# Side-chain changes in a minibinder against an LprI-like protein

The target was the lysozyme inhibitor LprI-like N-terminal domain-containing protein from Pleomorphomonas.

Target sequence: MEMPMRGFLAFCLAMVIGGVAQAQDGNPAEPTDADRQKIAECVASAPHENVSPLGCIGMVSDPCLAEPDNESTPMMAACLEREAAIWDERLNDDYQALIDRLDKTEAAKLRDSQRAWLAVRDATCDIEGSFWQGGTGYGGAIAGCMLRETGARDISLVALRTYLDQ

Starting binder sequence: GIAFLLRLLKKLPKELRKDLREVLKPPEKSYDELAEEVLEVVRKFIKKAKSKEERDFISVVGYFLHRAVKAGDEEAVKEIYEALGED

Computed backbone of the complex, before any changes:
Amino acid sequence: MEMPMRGFLAFCLAMVIGGVAQAQDGNPAEPTDADRQKIAECVASAPHENVSPLGCIGMVSDPCLAEPDNESTPMMAACLEREAAIWDERLNDDYQALIDRLDKTEAAKLRDSQRAWLAVRDATCDIEGSFWQGGTGYGGAIAGCMLRETGARDISLVALRTYLDQ
Amino acid sequence: GIAFLLRLLKKLPKELRKDLREVLKPPEKSYDELAEEVLEVVRKFIKKAKSKEERDFISVVGYFLHRAVKAGDEEAVKEIYEALGED
């Protein structure tokens, strides 16, 4: 599979966008350029501040969730999806940048790793969402899982890119 | 950040908050065990919910609570315990 990332995000966004978009003016799950910059600066600065870049997960969704107007379950899911979309964009870019740099054998290993990761993520978020069968689409639990897993995977690929820069 | 969670916990039904507080009393159990007990209590109340909106709210807040307890931050769990107790 040369483009495994599209399956993951398309699945997640289709589930939640459908529910949220019908309730809102505009798309509360759509990230802004300021959101993207906030995450990019956090990830880039974390090593220089001697902290884990995993702490950057939540930089957009946490303030969104903190707003009292966003306490409905569709809006809480939208907050999580807003940030998850940023990590998905980053993951696609970082994955492709690695593929373009690796030789044929190494690129095949990375494609296999990405395919395996997608399968594990999808299964993990499916079972985690099922524990919280509280309504339409298990939105918050699934969205939170997707945010967390996608962010962590991008950060892993960023670390791998650093290794290749040796 | 759990600040939003602490605010949302106060909006849970009183019976659920009471049961969750009983689970989270200063623990002699591991945080993994506490998280499992939280899940069991929340799932019980999801089944008892009187409306779809209440069920969905309990479900989402329960999810965030479960993750916060499983993270094992002692101070965060103490804050959660206090928030469940009504001021």

All structures and binding outcomes described here are computational predictions, not experimental measurements.

## Nonpolar side chains on helices 3 and 4

The first trial made the change I46M in the binder's helix 3, where the isoleucine only grazed the target's Q133. Predicted binding was essentially unchanged, and the starting design remained the template. The longer, more flexible methionine brushed the target from W132 to G135 but settled firmly against none of those residues.

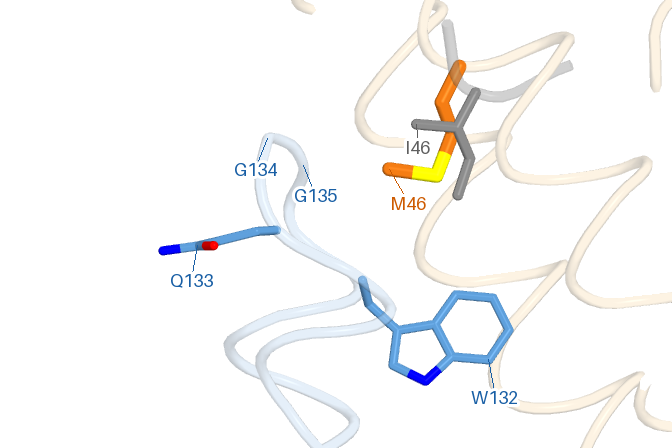
The binder's I46M change is shown near target residues W132 to G135, with the old side chain in gray, the new one in orange and the target's residues in blue. These views use one predicted model apiece and draw its polar contacts as dashes; the discussion ignores those that don't recur across predictions.

V60L altered a valine in binder helix 4 that rested against the target's T73 and M76. This improved predicted binding, and the variant became the template. Leucine kept both contacts and also reached the target's G140, probably because its extra carbon filled space beside a residue with no side chain. Elsewhere the packing shifted: the binder's F57 now met M76 and its I46 met W132, while its L39 and R55 each lost a contact.

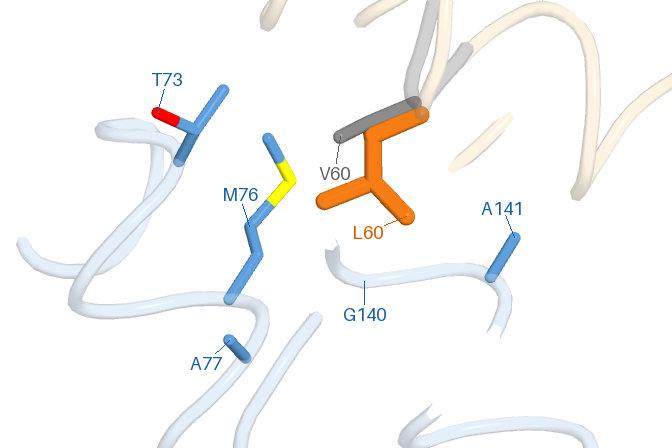
V60L is shown with target residues T73, M76, A77, G140 and A141.

## Helix 1 and the surrounding polar contacts

K11E/D56T replaced a helix 1 lysine that formed a salt bridge with the target's E71 and a helix 4 aspartate that lay against the target's T73. Predicted binding was sharply reduced, so the template stood. No reliable bound arrangement emerged. A glutamate facing E71 would turn attraction into repulsion, although the threonine may also have contributed.

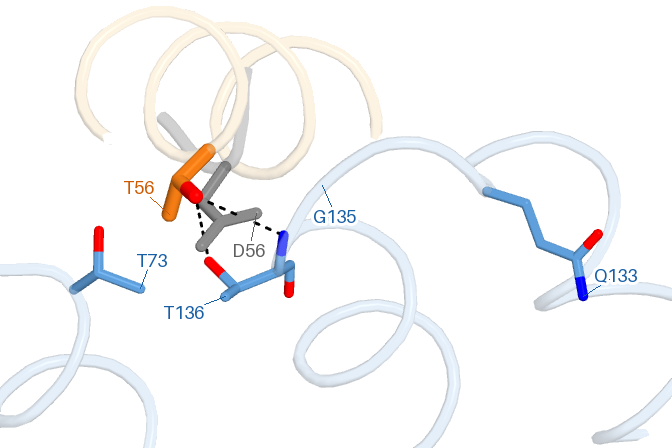
D56T is shown with target residues T73, Q133, G135 and T136.

Next came L8D, at a helix 1 leucine nestled against the target's E71 and M76. The change reduced predicted binding and was discarded. Aspartate made only a glancing contact with M76, and the binder's L60 lost touch with T73. The likely cost was twofold: less nonpolar surface against the methionine, and a negative charge near a glutamate.

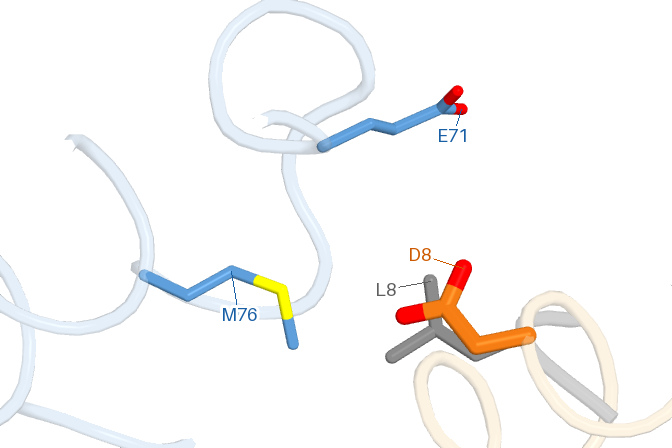
L8D is shown with target residues E71 and M76.

K11W/Y63M changed the same lysine along with a tyrosine in helix 4. That tyrosine lay against the target's W132, A141 and G144 and hydrogen-bonded to R148 and the backbone of C145. The pair was dropped after predicted binding was greatly reduced. The model could not place the binder with confidence. Tryptophan cannot form a salt bridge, and methionine lacks tyrosine's ring and hydroxyl, so either loss could have mattered.

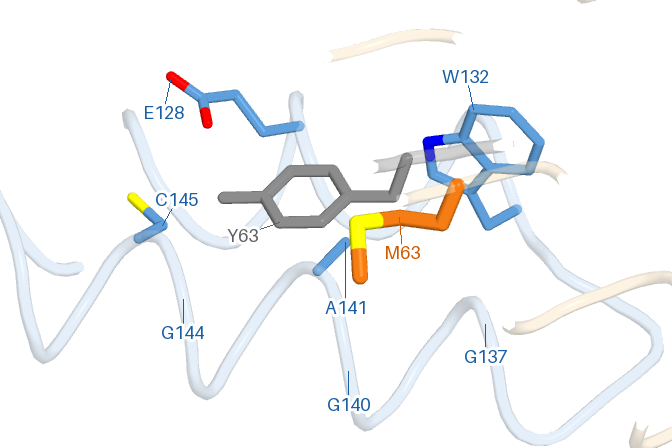
Y63M is shown with target residues including E128, W132, A141, G144 and C145.

G1H added a side chain at the binder's N-terminus, where glycine only skimmed the target's D62. With predicted binding about the same, the template was retained. Histidine touched D62 just as lightly, suggesting that a side chain at this edge had little to grip.

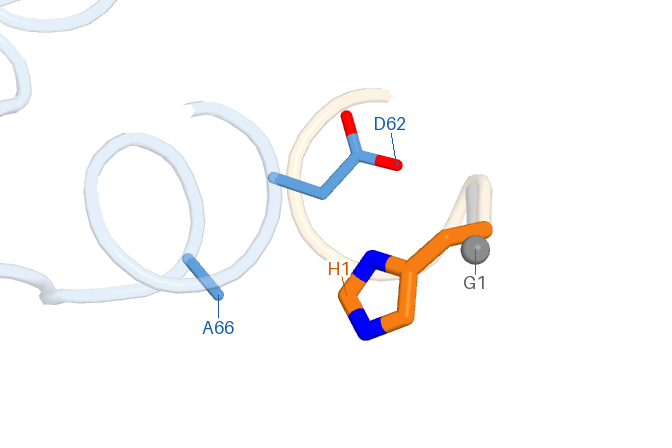
G1H is shown with target residues D62 and A66.

In R7K/D56K, the binder's aspartate beside T73 was changed together with a helix 1 arginine. That arginine had a salt bridge to the target's E71 and hydrogen bonds to the backbone of L65 and A66. Predicted binding was heavily reduced, and neither change was kept. There was no dependable model of the complex to inspect. Lysine preserves arginine's charge but not its branched hydrogen-bonding group, while at position 56 it reversed the charge and added length; these effects could not be separated.

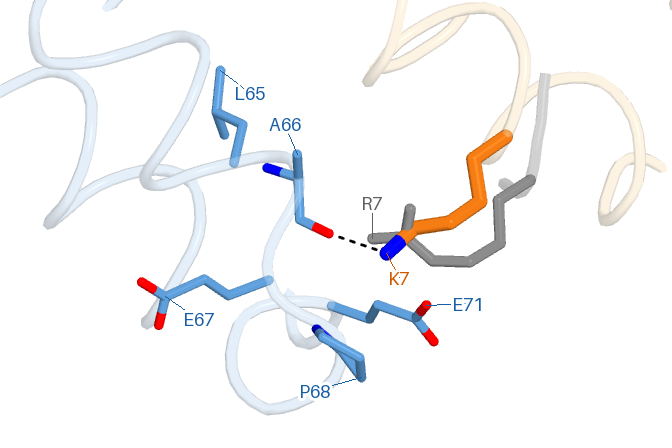
R7K is shown with target residues L65 to P68 and E71.

R43H/R55V replaced two other binder arginines. R43, in helix 3, lay against the target's F131 and hydrogen-bonded to its backbone, whereas R55, in helix 4, scarcely reached Q133. The result was reduced predicted binding, leaving the template in place. Histidine kept the hydrogen bond but lost the packing, and valine only brushed the target's G134. Arginine's long stem may have been useful against the F131 ring, though neither change was tested alone.

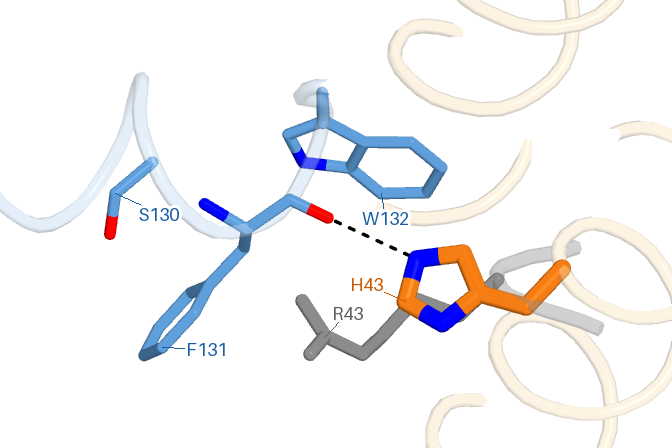
R43H is shown with target residues S130, F131 and W132.

K11R returned to the binder lysine paired with the target's E71. Predicted binding held steady, and the template kept its lysine. Arginine preserved the salt bridge and added a hydrogen bond to the E71 backbone, but neither it nor the binder's R7 now packed against that glutamate. Either positive side chain appeared to serve here.

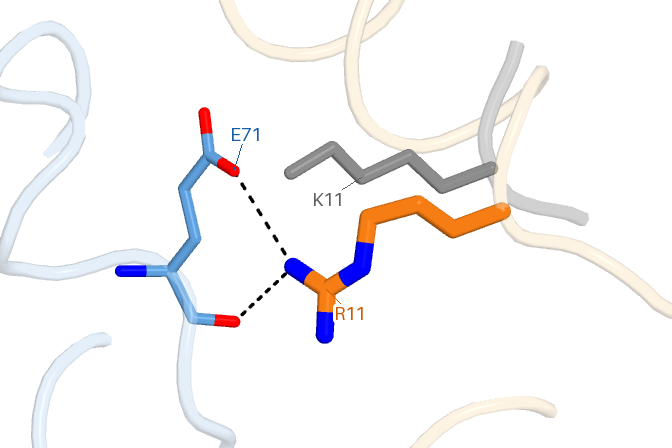
K11R is shown with target residue E71.

## Outlying positions and the surface near W132 and R148

P26N/I80L changed a loop proline and a helix 5 isoleucine in the binder, neither of which had a consistent contact with the target. Predicted binding was improved, and both changes entered the template. The new residues also stayed clear of the target, although the binder's L39 regained its contact with F131 and its Y63 now lay against E128. A subtle adjustment of the fold was possible, but direct contacts did not explain the gain.

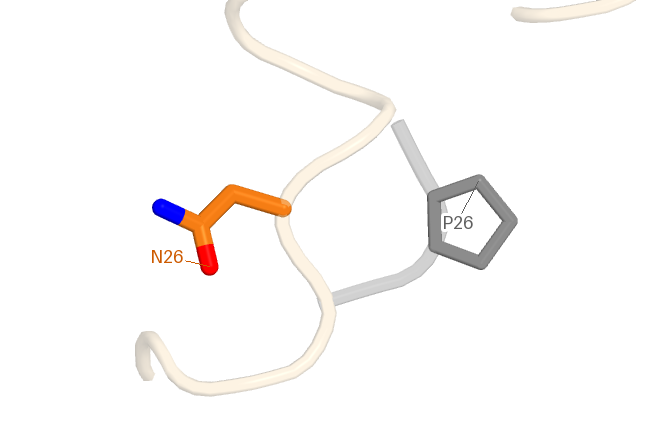
P26N is shown with the old binder laid onto the new pose, with no target residue close enough to be drawn.

I46M/R67Q revisited binder position 46, where isoleucine now rested on the target's W132. It also replaced a helix 4 arginine that pressed against the target's R148, bringing like charges together. The pair improved predicted binding and was carried forward. Methionine lay across W132 and Q133, and glutamine hydrogen-bonded to R148. Trading repulsion for a hydrogen bond was a plausible explanation, especially as I46M alone had been neutral. That test had used an earlier template, however, so the methionine could still have helped.

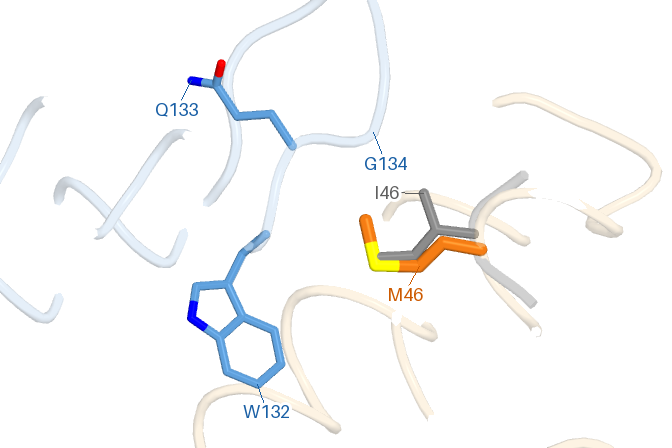
I46M is shown with target residues W132, Q133 and G134.

L39F/S59G involved a helix 3 leucine against the target's F131 and W132 and a helix 4 serine hydrogen-bonded to the W132 backbone. No appreciable change in predicted binding followed, so the template stayed as it was. Phenylalanine covered the same aromatic residues as leucine, while glycine gave up the hydrogen bond. Either both changes were tolerated or their effects offset each other.

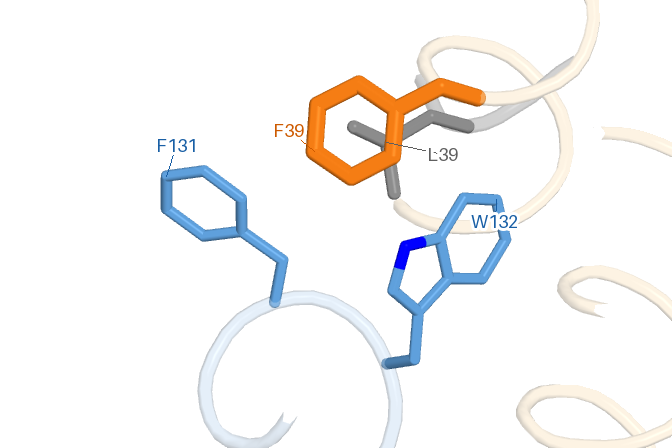
L39F is shown with target residues F131 and W132.

## The surfaces around E71, M76 and W132

L8Y/H66I put a tyrosine in place of the binder leucine beside the target's E71 and M76, and an isoleucine in place of a helix 4 histidine lying on W132. Predicted binding was reduced by a wide margin, and the variant was set aside. Its position on the target was too uncertain to give contacts. The tyrosine may have been too bulky, or the branched isoleucine a poor substitute for a flat ring against tryptophan.

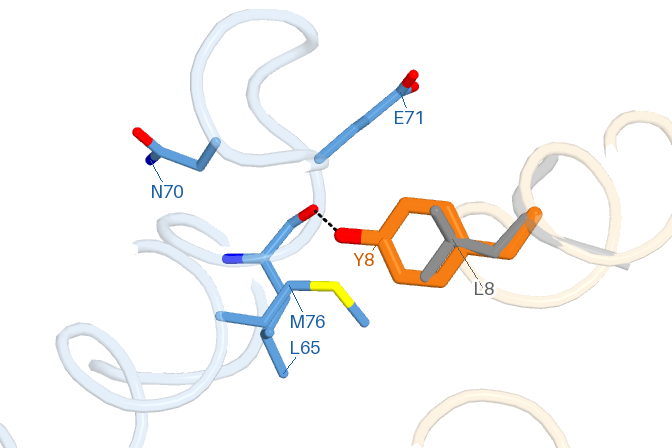
L8Y is shown with target residues L65, N70, E71 and M76.

L8Y/S59N paired the same leucine change with one at the binder serine bonded to the target's W132 backbone. Here too predicted binding was severely reduced, and the template was kept. Tyrosine retained the leucine's contacts and bonded to the target's L65 backbone, while asparagine bonded to the backbone of W132, G137 and Y138. Yet the binder's Y63 lost its hydrogen bond to R148, and its M46 slipped off W132. The larger side chains may have displaced more valuable contacts. L8Y was common to this trial and the previous one, which cast suspicion on it without isolating it.

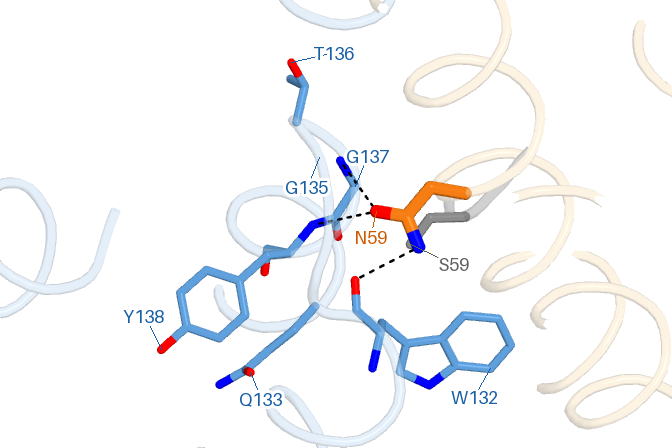
S59N is shown with target residues W132, Q133 and G135 to Y138.

R7H/S59G changed that serine again, along with the binder arginine that engaged the target's E71 and the backbone of L65 and A66. Improved predicted binding made this variant the new template. Histidine kept only a hydrogen bond to E71, and glycine made slight contact with W132. These sparser contacts did not account for the result. Smaller side chains may have let the helices settle more comfortably, but neither change was tried alone.

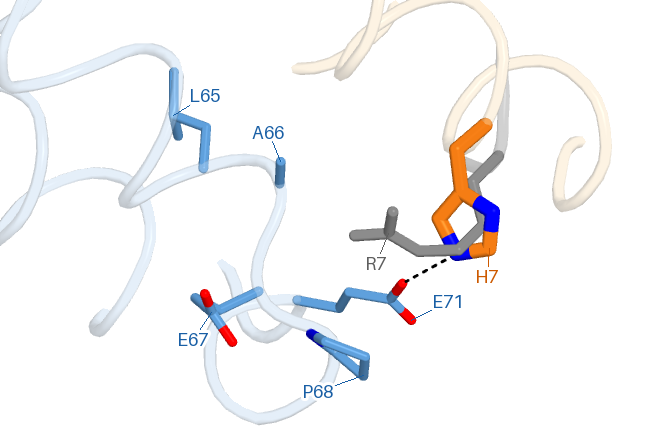
R7H is shown with target residues L65 to P68 and E71.

L60V/Q67R restored two of the binder's starting residues, replacing the leucine against the target's T73, M76 and G140 and the glutamine bonded to R148. Predicted binding was strongly reduced, so the reversal was not adopted. Valine fell short of G140, and arginine again placed a positive charge beside R148. Both observations agreed with the earlier trials at these positions.

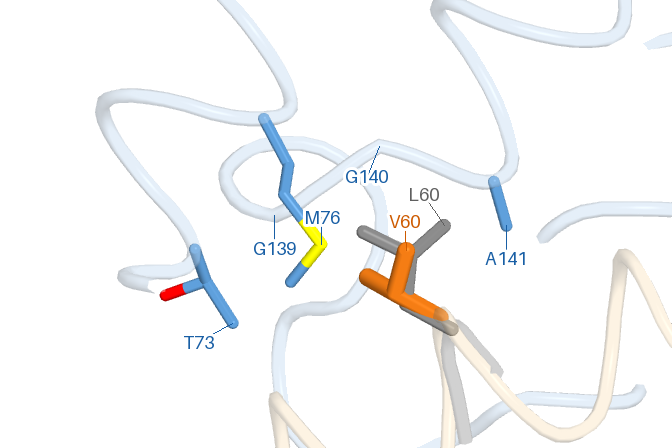
L60V is shown with target residues T73, M76 and G139 to A141.

V42I/R43N altered neighbors in binder helix 3. The valine touched the target's W132, while the arginine lay against F131 and bonded to the backbone of S130 and F131. A large reduction in predicted binding left the template unaltered. Isoleucine still met W132, but asparagine lost the F131 packing and the S130 bond, turning toward Q133 while keeping a bond to the F131 backbone. The binder's G1, M46 and L60 also lost contacts. As with R43H, a shorter residue 43 may have been costly, although the larger isoleucine could also have shifted the fit.

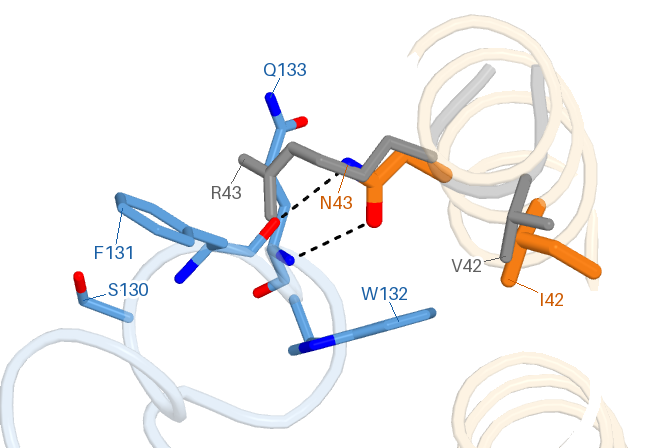
V42I and R43N are shown with target residues S130 to Q133.

D56F/L60F introduced aromatic rings in binder helix 4, replacing the aspartate beside the target's T73 and the leucine against T73, M76 and G140. Predicted binding was drastically reduced, and the changes were not kept. No trustworthy docked structure was obtained. Two large rings a helical turn apart probably crowded this surface, though losing the aspartate may have mattered in itself.

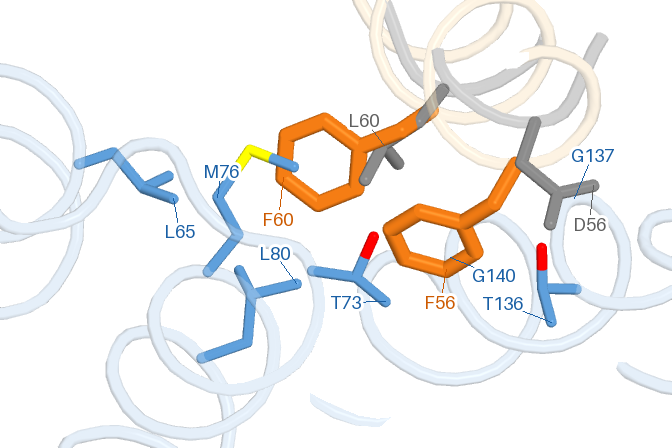
D56F and L60F are shown with target residues including L65, T73, M76, L80 and G140.

## The resulting interface

The best design overall carried R7H, P26N, I46M, S59G, V60L, R67Q and I80L. Its predicted binding was greatly improved over the start, and its interface was modelled with confidence.

Final binder sequence: GIAFLLHLLKKLPKELRKDLREVLKNPEKSYDELAEEVLEVVRKFMKKAKSKEERDFIGLVGYFLHQAVKAGDEEAVKELYEALGED

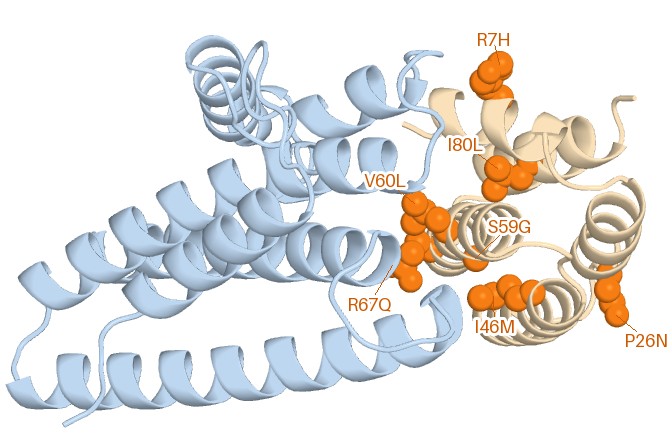
The whole final complex is shown with the target in pale blue, the binder in pale orange and the side chains that differ from the start as orange spheres.

The predictions favored nonpolar cover for the target's L65, M76 and L80, supplied by the binder's F4, L8, F57, L60 and F64. Size mattered, since leucine outperformed valine at position 60 and aspartate at position 8. The target's F131 and W132 formed another packing surface, met by the binder's L39, V42, M46 and H66 and by a long R43 that also bonded to backbone. The binder's Y63 combined a ring against W132 with hydrogen bonds to E128, C145 and R148.

Among polar contacts, the predictions favored lysine or arginine at binder position 11 and a hydrogen-bonding partner such as histidine at 7, both facing the target's E71. Opposite the target's R148, they favored neutral glutamine at 67. They argued against like charges beside E71 or R148 and, less certainly because those changes came in pairs, against large rings at binder positions 8 and 60, shortening R43, or replacing D56 or Y63.